Shaping a minibinder against a MerR family regulator

The target is a MerR family transcriptional regulator from Rheinheimera, and the sequence used here may represent just one domain of it.

Target sequence: MYRIGQLAKLLNVSESILRFLEQQGVISPMREQSGYRYYSEDSKSRLEVILKAQQMGFSLKQIRSVQRQNHSSDQHPVDCQLLLPMLQQKLTEIDQQMWSLREQRQQIELLVSQLSTAEVTAQQTAS

The starting design is an 86-residue minibinder: SDEEDEDLLDEYITRIIQFELRASALGPNELSPELARLVKRLIGIMVHGGFDVRDEDDREEFEEAYEEAEEVLEEAEEEALRRRLQ

Computed backbone of the complex, before any changes:
Amino acid sequence: MYRIGQLAKLLNVSESILRFLEQQGVISPMREQSGYRYYSEDSKSRLEVILKAQQMGFSLKQIRSVQRQNHSSDQHPVDCQLLLPMLQQKLTEIDQQMWSLREQRQQIELLVSQLSTAEVTAQQTAS
Amino acid sequence: SDEEDEDLLDEYITRIIQFELRASALGPNELSPELARLVKRLIGIMVHGGFDVRDEDDREEFEEAYEEAEEVLEEAEEEALRRRLQ
């Protein structure tokens, strides 16, 4: 069982974002009889998955779609079967982005070369 | 439709989470009090204003706050990179 401050430290995020996610229904705390909020191991594990997937560039919509399909299954073992196509698609998107950046870099290199040549020529023609 | 609105709201939530993760990756030397306040303000627009993703004024307010915070975050990320390369 975790209080919000402990959870924030474990996940390396602010308490503000945890309260925001609670308000949005992404996580659901429980209350002790003392009135303090606490989070279960299940809540921590769900949030870890969400944060890690977000770091990999997945949207919340994509994460929720996998969770909905897994929840309708009796067990969580099917996560790998539903997750694999999503990961493969993300790799394809990343490869396309890398190709685009490589093209961009090549165009900038050409422009740098052209400008360096023009600068030398301008010095030589100042006759 | 209700599905399009939920998808669009999820996109805004995603942007806030990703912004928080980027800020959290900074060390104490790069995470300024100004950046922390801007992140809180950005979250606050969604929390306190009754943010309606269909409302153009709400989206404009968010985008203005996001752009301001993004500029400060990018400067902090560049500073962190410069320190790592020295």
């Amino acid at each position: 069982m975790y209080r919000i401050g402990q959870l924030a430290k474990l996940l390396n995020v602010s308490e503000s974002i945890l309260r925001f996610l609670e308000q949005q229904g992404v996580i659901s705390p429980m209350r002790e009889q003392s009135g303090y909020r606490y989070y279960s191991e299940d809540s921590k594990s769900r949030l870890e998955v969400i944060l890690k997937a977000q770091q990999m560039g997945f949207s919340l919509k994509q994460i929720r779609s996998v969770q909905r399909q897994n929840h309708s299954s009796d067990q969580h073992p099917v996560d790998c079967q539903l997750l694999l196509p999503m990961l493969q698609q993300k790799l394809t998107e990343i490869d396309q982005q890398m190709w685009s950046l490589r093209e961009q870099r090549q165009q900038i290199e050409l422009l740098v070369s052209q400008l360096s040549t023009a600068e030398v020529t301008a010095q030589q023609t100042a006759s | 439709s209700d599905e399009e609105d939920e998808d669009l709201l999820d996109e805004y939530i995603t942007r806030i989470i990703q912004f928080e993760l980027r800020a959290s990756a900074l060390g104490p030397n790069e995470l300024s009090p100004e950046l922390a306040r801007l992140v809180k303000r950005l979250i606050g627009i969604m929390v306190h204003g009754g943010f309606d993703v269909r409302d153009e004024d709400d989206r404009e307010e968010f985008e203005e706050a996001y752009e301001e915070a993004e500029e400060v975050l990018e400067e902090a990320e560049e500073e962190a990179l410069r320190r790592r390369l020295q």

The site is mostly helical. On the target, it runs from loop residues N12, V13 and S14 through I17, F20 and Q24, and takes in a second stretch from L51 to R64. The binder meets it with its first and second helices. Every structure and every effect on binding described here comes from computation, not experiment. Each variant is built on the best design so far, the baseline, and compared with it. Changes always refer to the binder.

We begin with I13L in the first helix, where isoleucine rests against target F20, Q24 and L60. The predicted effect on binding is unfavorable. The variant cannot be placed on the target with confidence, so its contacts are unknown. Leucine is the same size but branches farther from the backbone, which suggests that shape matters here.

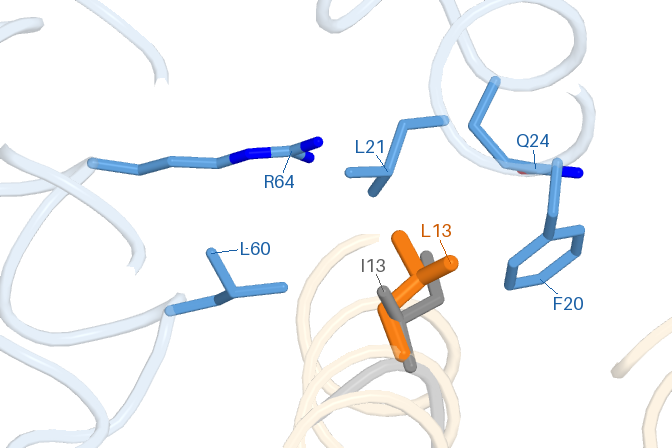
I13L near target F20, Q24 and L60, with the old side chain gray, the new one orange and target residues blue, as in the other close-ups. These views use one predicted model apiece and draw its polar contacts as dashes; the discussion ignores those that don't recur across predictions.

V39L changes a second-helix valine with no consistent target contact. Once it is in the sequence, predicted affinity is higher. Leucine just reaches target S14 and I17, while binder S24 loses its backbone hydrogen bond to target N12 and binder I43 leaves target I17. The longer side chain may fill space at the edge, though such light contacts explain little. V39L joins the baseline.

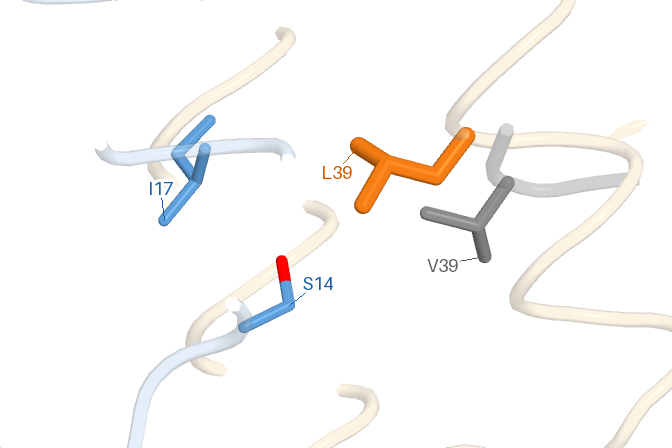
V39L beside target S14 and I17.

I16L alters a first-helix residue lying against target F20. Predicted binding deteriorates versus the baseline. Leucine touches both F20 and I17 of the target, but binder I43 loses target F20, and binder Q18 trades its hydrogen bond with target Q54 for one to the target's F58 backbone. Isoleucine probably fits in a way that keeps its neighbors seated.

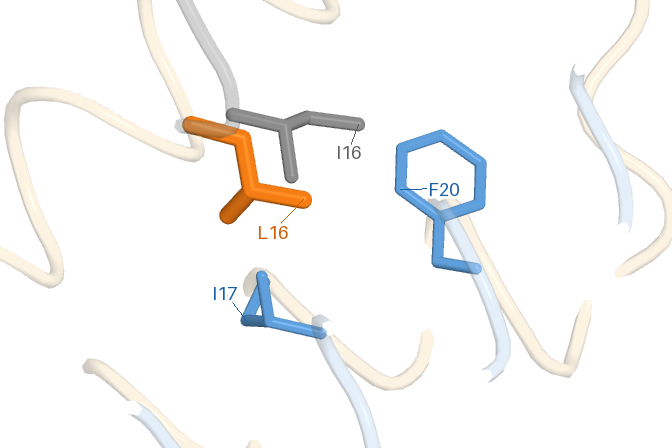
I16L with target I17 and F20.

Next comes S24Q, at a first-helix serine that now only grazes target N12. The predicted effect is favorable. Glutamine lies against target N12 and V13, so its length plausibly lets it cover more of the loop while keeping a polar tip. The baseline now carries S24Q and V39L.

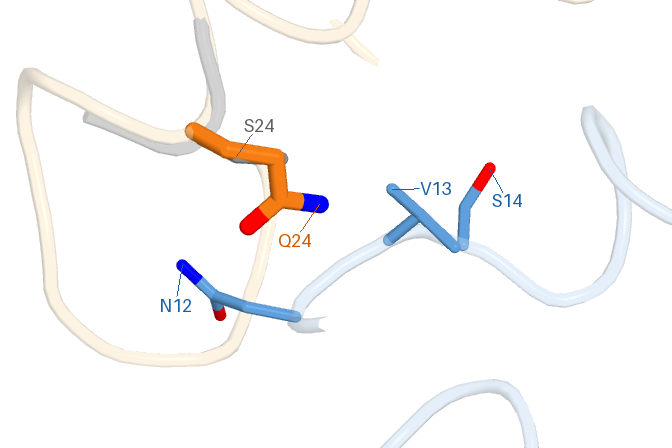
S24Q beside target N12, V13 and S14.

E20T replaces a first-helix glutamate that contacts target V13, S14 and I17 and hydrogen-bonds to the backbone and side chain of S14. With threonine there, expected affinity is far lower. No reliable binding arrangement emerges. Target S14 sits near the start of a helix, where exposed backbone NH groups welcome a carboxylate, and a short, neutral side chain is probably a poor substitute.

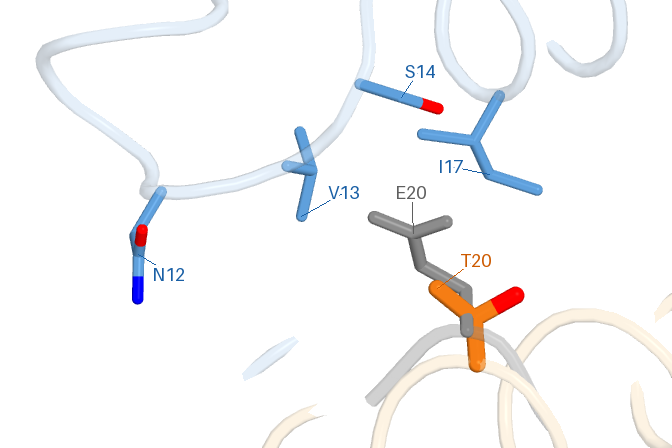
E20T with target V13, S14 and I17.

E3M/D10Y changes two acids in the first helix. Binder E3 has no regular partner, while D10 lies against target L60, K61 and R64 and forms a salt bridge with R64. Predicted binding falls far below the baseline, and the placement becomes uncertain. Swapping that salt bridge for a bulky ring is a plausible cause, but the two changes are not separated.

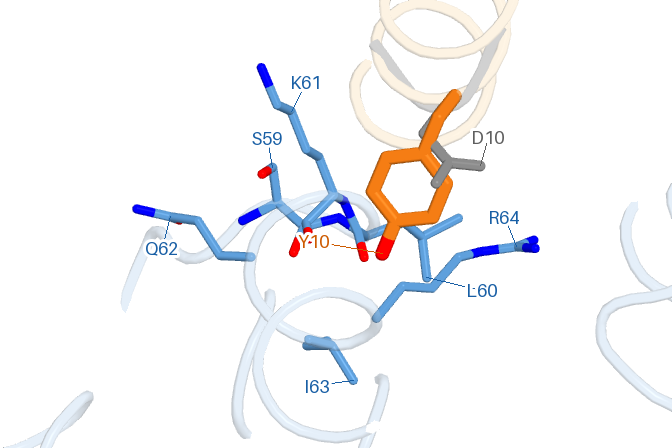
D10Y overlaid on the baseline complex, near target L60, K61 and R64.

In E6S/L39H, the original first-helix glutamate forms salt bridges with target R64 and R68, and the leucine brushes target S14, S16 and I17. The computed verdict is unfavorable. Serine makes no lasting contact, and histidine only skims target S14. Lost charge pairing, lost nonpolar contact or both could be responsible.

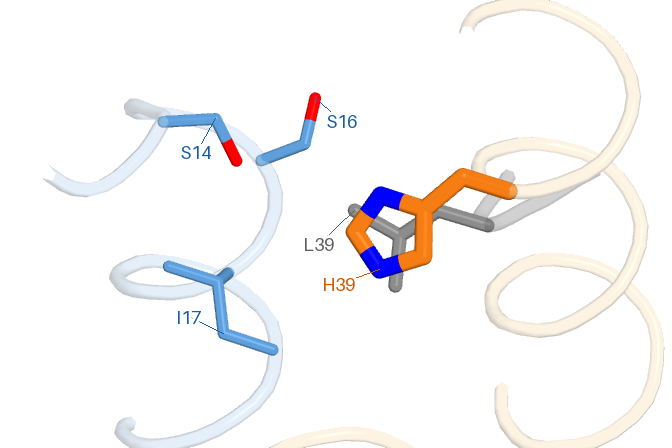
L39H near target S14, S16 and I17.

Q18V replaces a first-helix glutamine that hydrogen-bonds to the side chain and backbone of target Q54. Once valine is in place, predicted affinity is lower. It hardly reaches Q54, and binder L21 loses contact with that residue too. Valine's side chain cannot form hydrogen bonds, so this spot appears to need both reach and polarity.

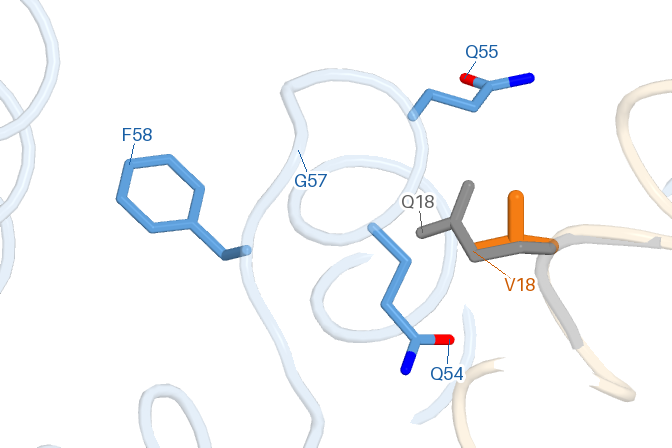
Q18V near target Q54 and Q55.

E3K reverses the charge near the binder's N terminus, where the glutamate has no stable partner. Predicted binding holds about steady. Lysine finds no partner either, which probably explains the tolerance. The baseline keeps E3.

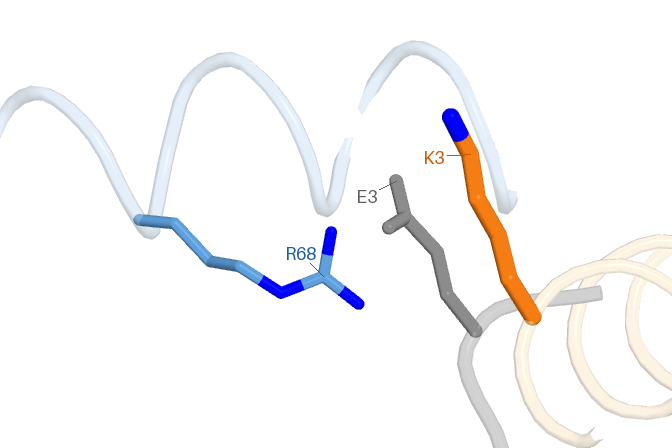
E3K with target R68.

Q24L/L39H changes the glutamine lying against target N12 and V13, along with the leucine that lightly meets target S14, S16 and I17. The prediction for the pair is unfavorable. Binder L24 retains only target V13, H39 grazes target I17, and binder E20 loses its packing against target V13 and S14. The fit along the loop seems to loosen. Both variants containing L39H fare worse, but neither tests it alone.

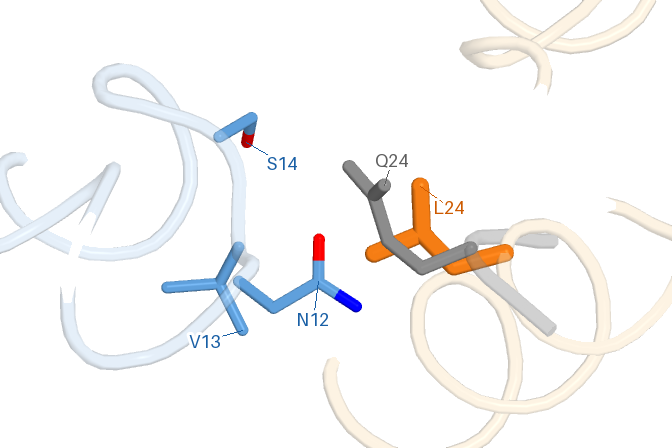
Q24L beside target N12, V13 and S14.

L21F enlarges a first-helix residue that rests on target Q54 and Q55. With this change, expected affinity is lower. The ring contacts target V13, L51 and Q55, and binder Q24 gains a hydrogen bond to the target's N12 backbone. However, binder E20 and Q24 both lose target V13. The ring may be crowding out its own neighbors.

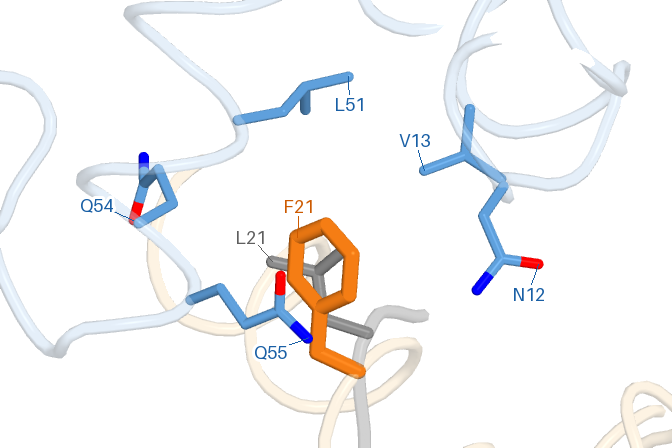
L21F among target V13, L51, Q54 and Q55.

L31G removes a side chain from the binder's loop, where leucine makes only glancing contact with target S14. Modelled binding stays about level with the baseline. Glycine has no consistent contact, suggesting that the leucine adds little at the interface. The change is not kept.

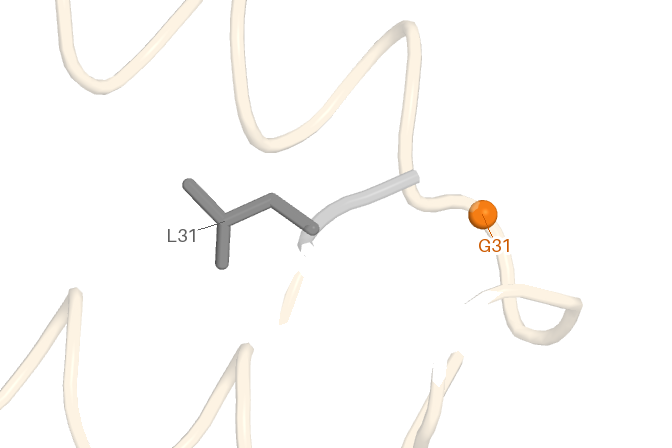
L31G, with the old binder overlaid on the new pose and no target residue close enough to draw.

E3A/E20H pairs a change at the unpartnered E3 with one at the glutamate that hydrogen-bonds to target S14. The predicted effect is strongly unfavorable. Alanine makes no regular contact. Histidine still meets target V13, S14 and I17 and bonds to the S14 backbone, but the bond to the serine side chain is gone. Elsewhere, binder Q24 gains a hydrogen bond to target N12 but leaves V13, and binder D10 loses packing against target R64. Since E3K is tolerated, losing the carboxylate at position 20 is the likelier cause.

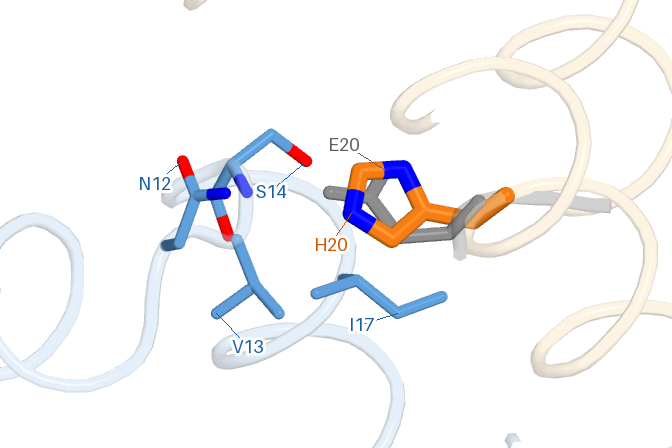
E20H with target V13, S14 and I17.

P28K changes a loop proline that just brushes target N12. With lysine there, predicted affinity is essentially unchanged. Lysine makes no lasting contact, and binder Q24 slips off target V13 at no evident cost. This position looks peripheral, and the baseline keeps its proline.

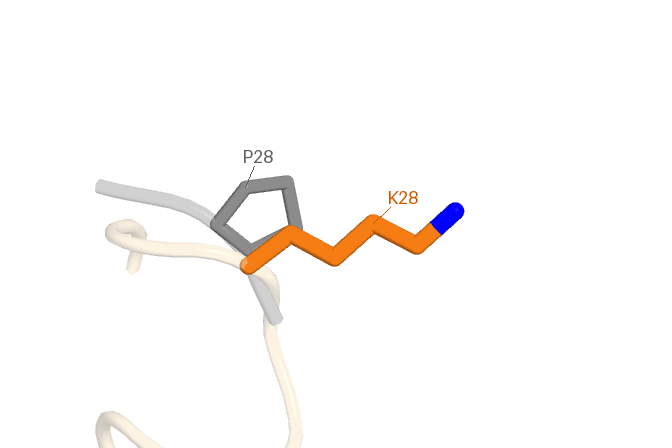
P28K, with no target residue near enough to be shown.

E6K/E20L replaces the glutamate paired with target R64 and R68 and the glutamate bonded to target S14. Predicted binding deteriorates sharply, and no dependable complex is obtained. Lysine would bring positive charge toward the arginines, and leucine's side chain cannot accept hydrogen bonds. Either could account for the loss.

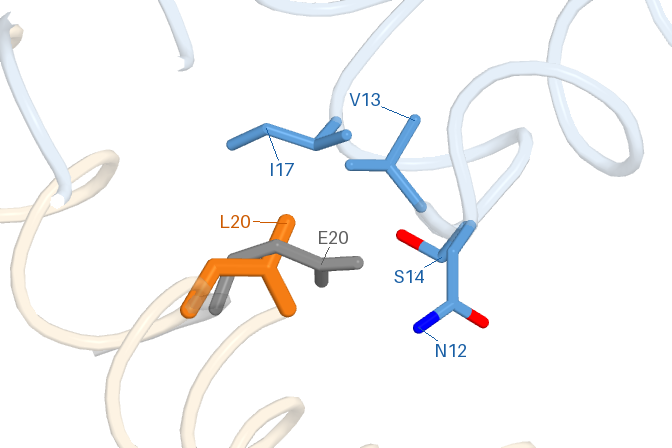
E20L overlaid on the baseline complex, near target V13, S14 and I17.

E20N/L21R changes adjacent residues, the glutamate at target S14 and the leucine against target Q54 and Q55. The computed call is strongly unfavorable. The binder's position on the target is again unresolved. Asparagine is shorter than glutamate and uncharged, while arginine adds bulk and charge. Their effects cannot be separated, but every variant lacking E20 fares far worse.

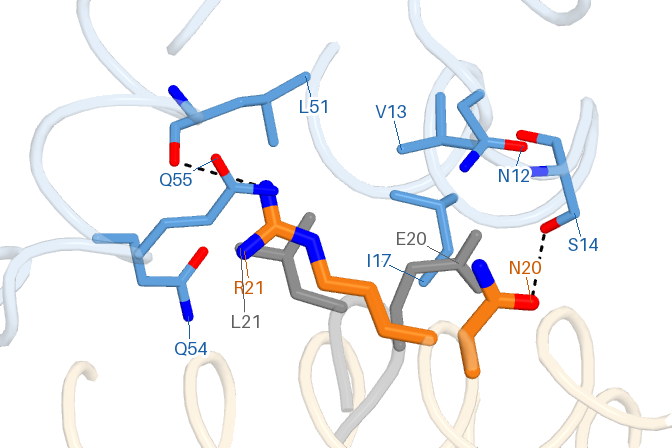
E20N/L21R with target V13, S14, I17, Q54 and Q55.

I16A shortens the isoleucine that lies against target F20. Once it is made, expected affinity is far lower. Alanine only grazes target I17, and binder I43 moves from target F20 to I17. Binder L21 gains target L51, and binder V47 exchanges packing on target Q23 for a hydrogen bond through its own backbone. Both replacements at position 16 cost I43 its contact with F20, suggesting that isoleucine's size and shape organize the cluster around that ring.

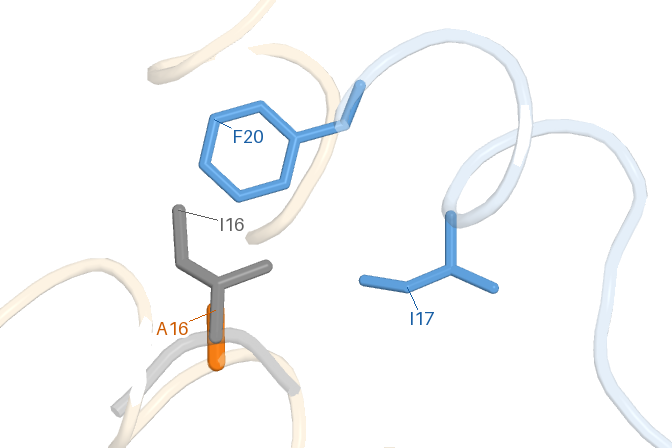
I16A with target I17 and F20.

I13T puts a smaller, polar residue in place of the isoleucine touching target F20, Q24 and L60. Predicted binding remains near the baseline. Threonine keeps target F20 and L60, though not Q24. Like isoleucine, and unlike leucine, it branches at the beta carbon, so that shape may matter more than hydrophobicity here. The baseline retains I13.

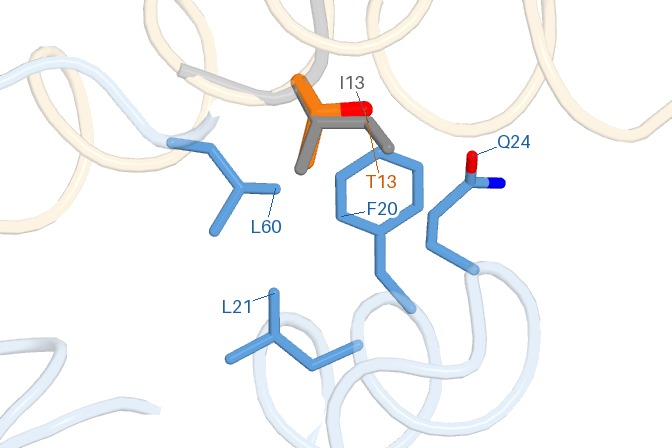
I13T near target F20, Q24 and L60.

T14E/V47T changes both helices. Binder T14 touches target S59 and hydrogen-bonds to the target's L60 backbone, while binder V47 rests on target F20 and Q23. The predicted effect is favorable. Glutamate keeps the backbone bond and lies against target Q54, S59 and L60. Threonine keeps valine's contacts and adds a hydrogen bond from its backbone to target Q23. Binder E3 gains a salt bridge with target K61, although D7 and D10 lose some packing in that basic region. Broader coverage by E14 and the added polar contacts may both help, and neither change can be credited alone. Both are kept.

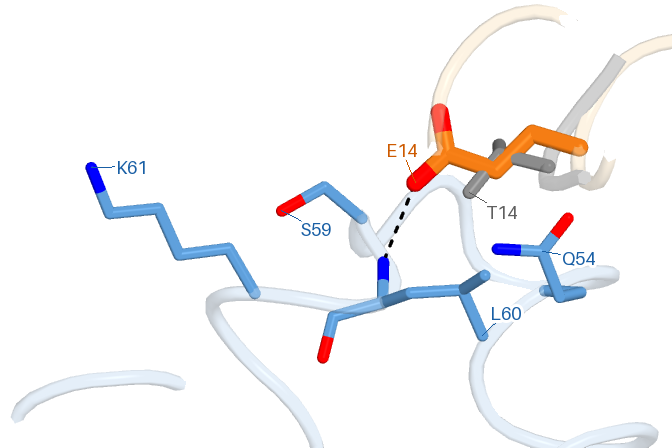
T14E with target Q54, S59, L60 and K61.

The best design overall therefore carries T14E/S24Q/V39L/V47T. Its predicted binding is far better than that of the starting design, and its interface is modelled with confidence.

Final sequence: SDEEDEDLLDEYIERIIQFELRAQALGPNELSPELARLLKRLIGIMTHGGFDVRDEDDREEFEEAYEEAEEVLEEAEEEALRRRLQ

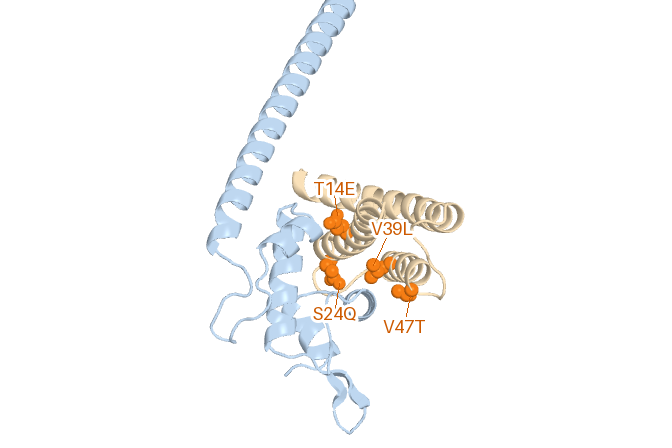
The final complex, with the target pale blue, the binder pale orange and the side chains that differ from the start as orange spheres.

What does this target want from a binder? The predictions favor a closely fitted, largely nonpolar cluster around target F20, supplied by binder positions 13, 16, 43, 46 and 47, with binder I17 against target L21 and Q54. Position 16 prefers isoleucine to leucine or alanine, and position 13 accepts the beta-branched isoleucine or threonine.

Around that cluster, the predictions favor polar side chains with enough reach: above all binder E20 at target S14, then binder Q18 at target Q54 and binder Q24 along the target's N12–V13 loop. Binder E14 at the target's L60 backbone and T47 at target Q23 are supported as a pair. Acids at binder positions 6, 7 and 10 complement target K61 and R64, though none is tested alone. Leucine is favored at binder positions 21 and 39, despite making no firm contact in the final model, and loop positions 28 and 31 tolerate the changes tried.

The predictions argue against replacing binder E20, stripping acids that face the basic patch, altering the side chain at position 16, and adding bulk at position 21 that may displace neighboring contacts.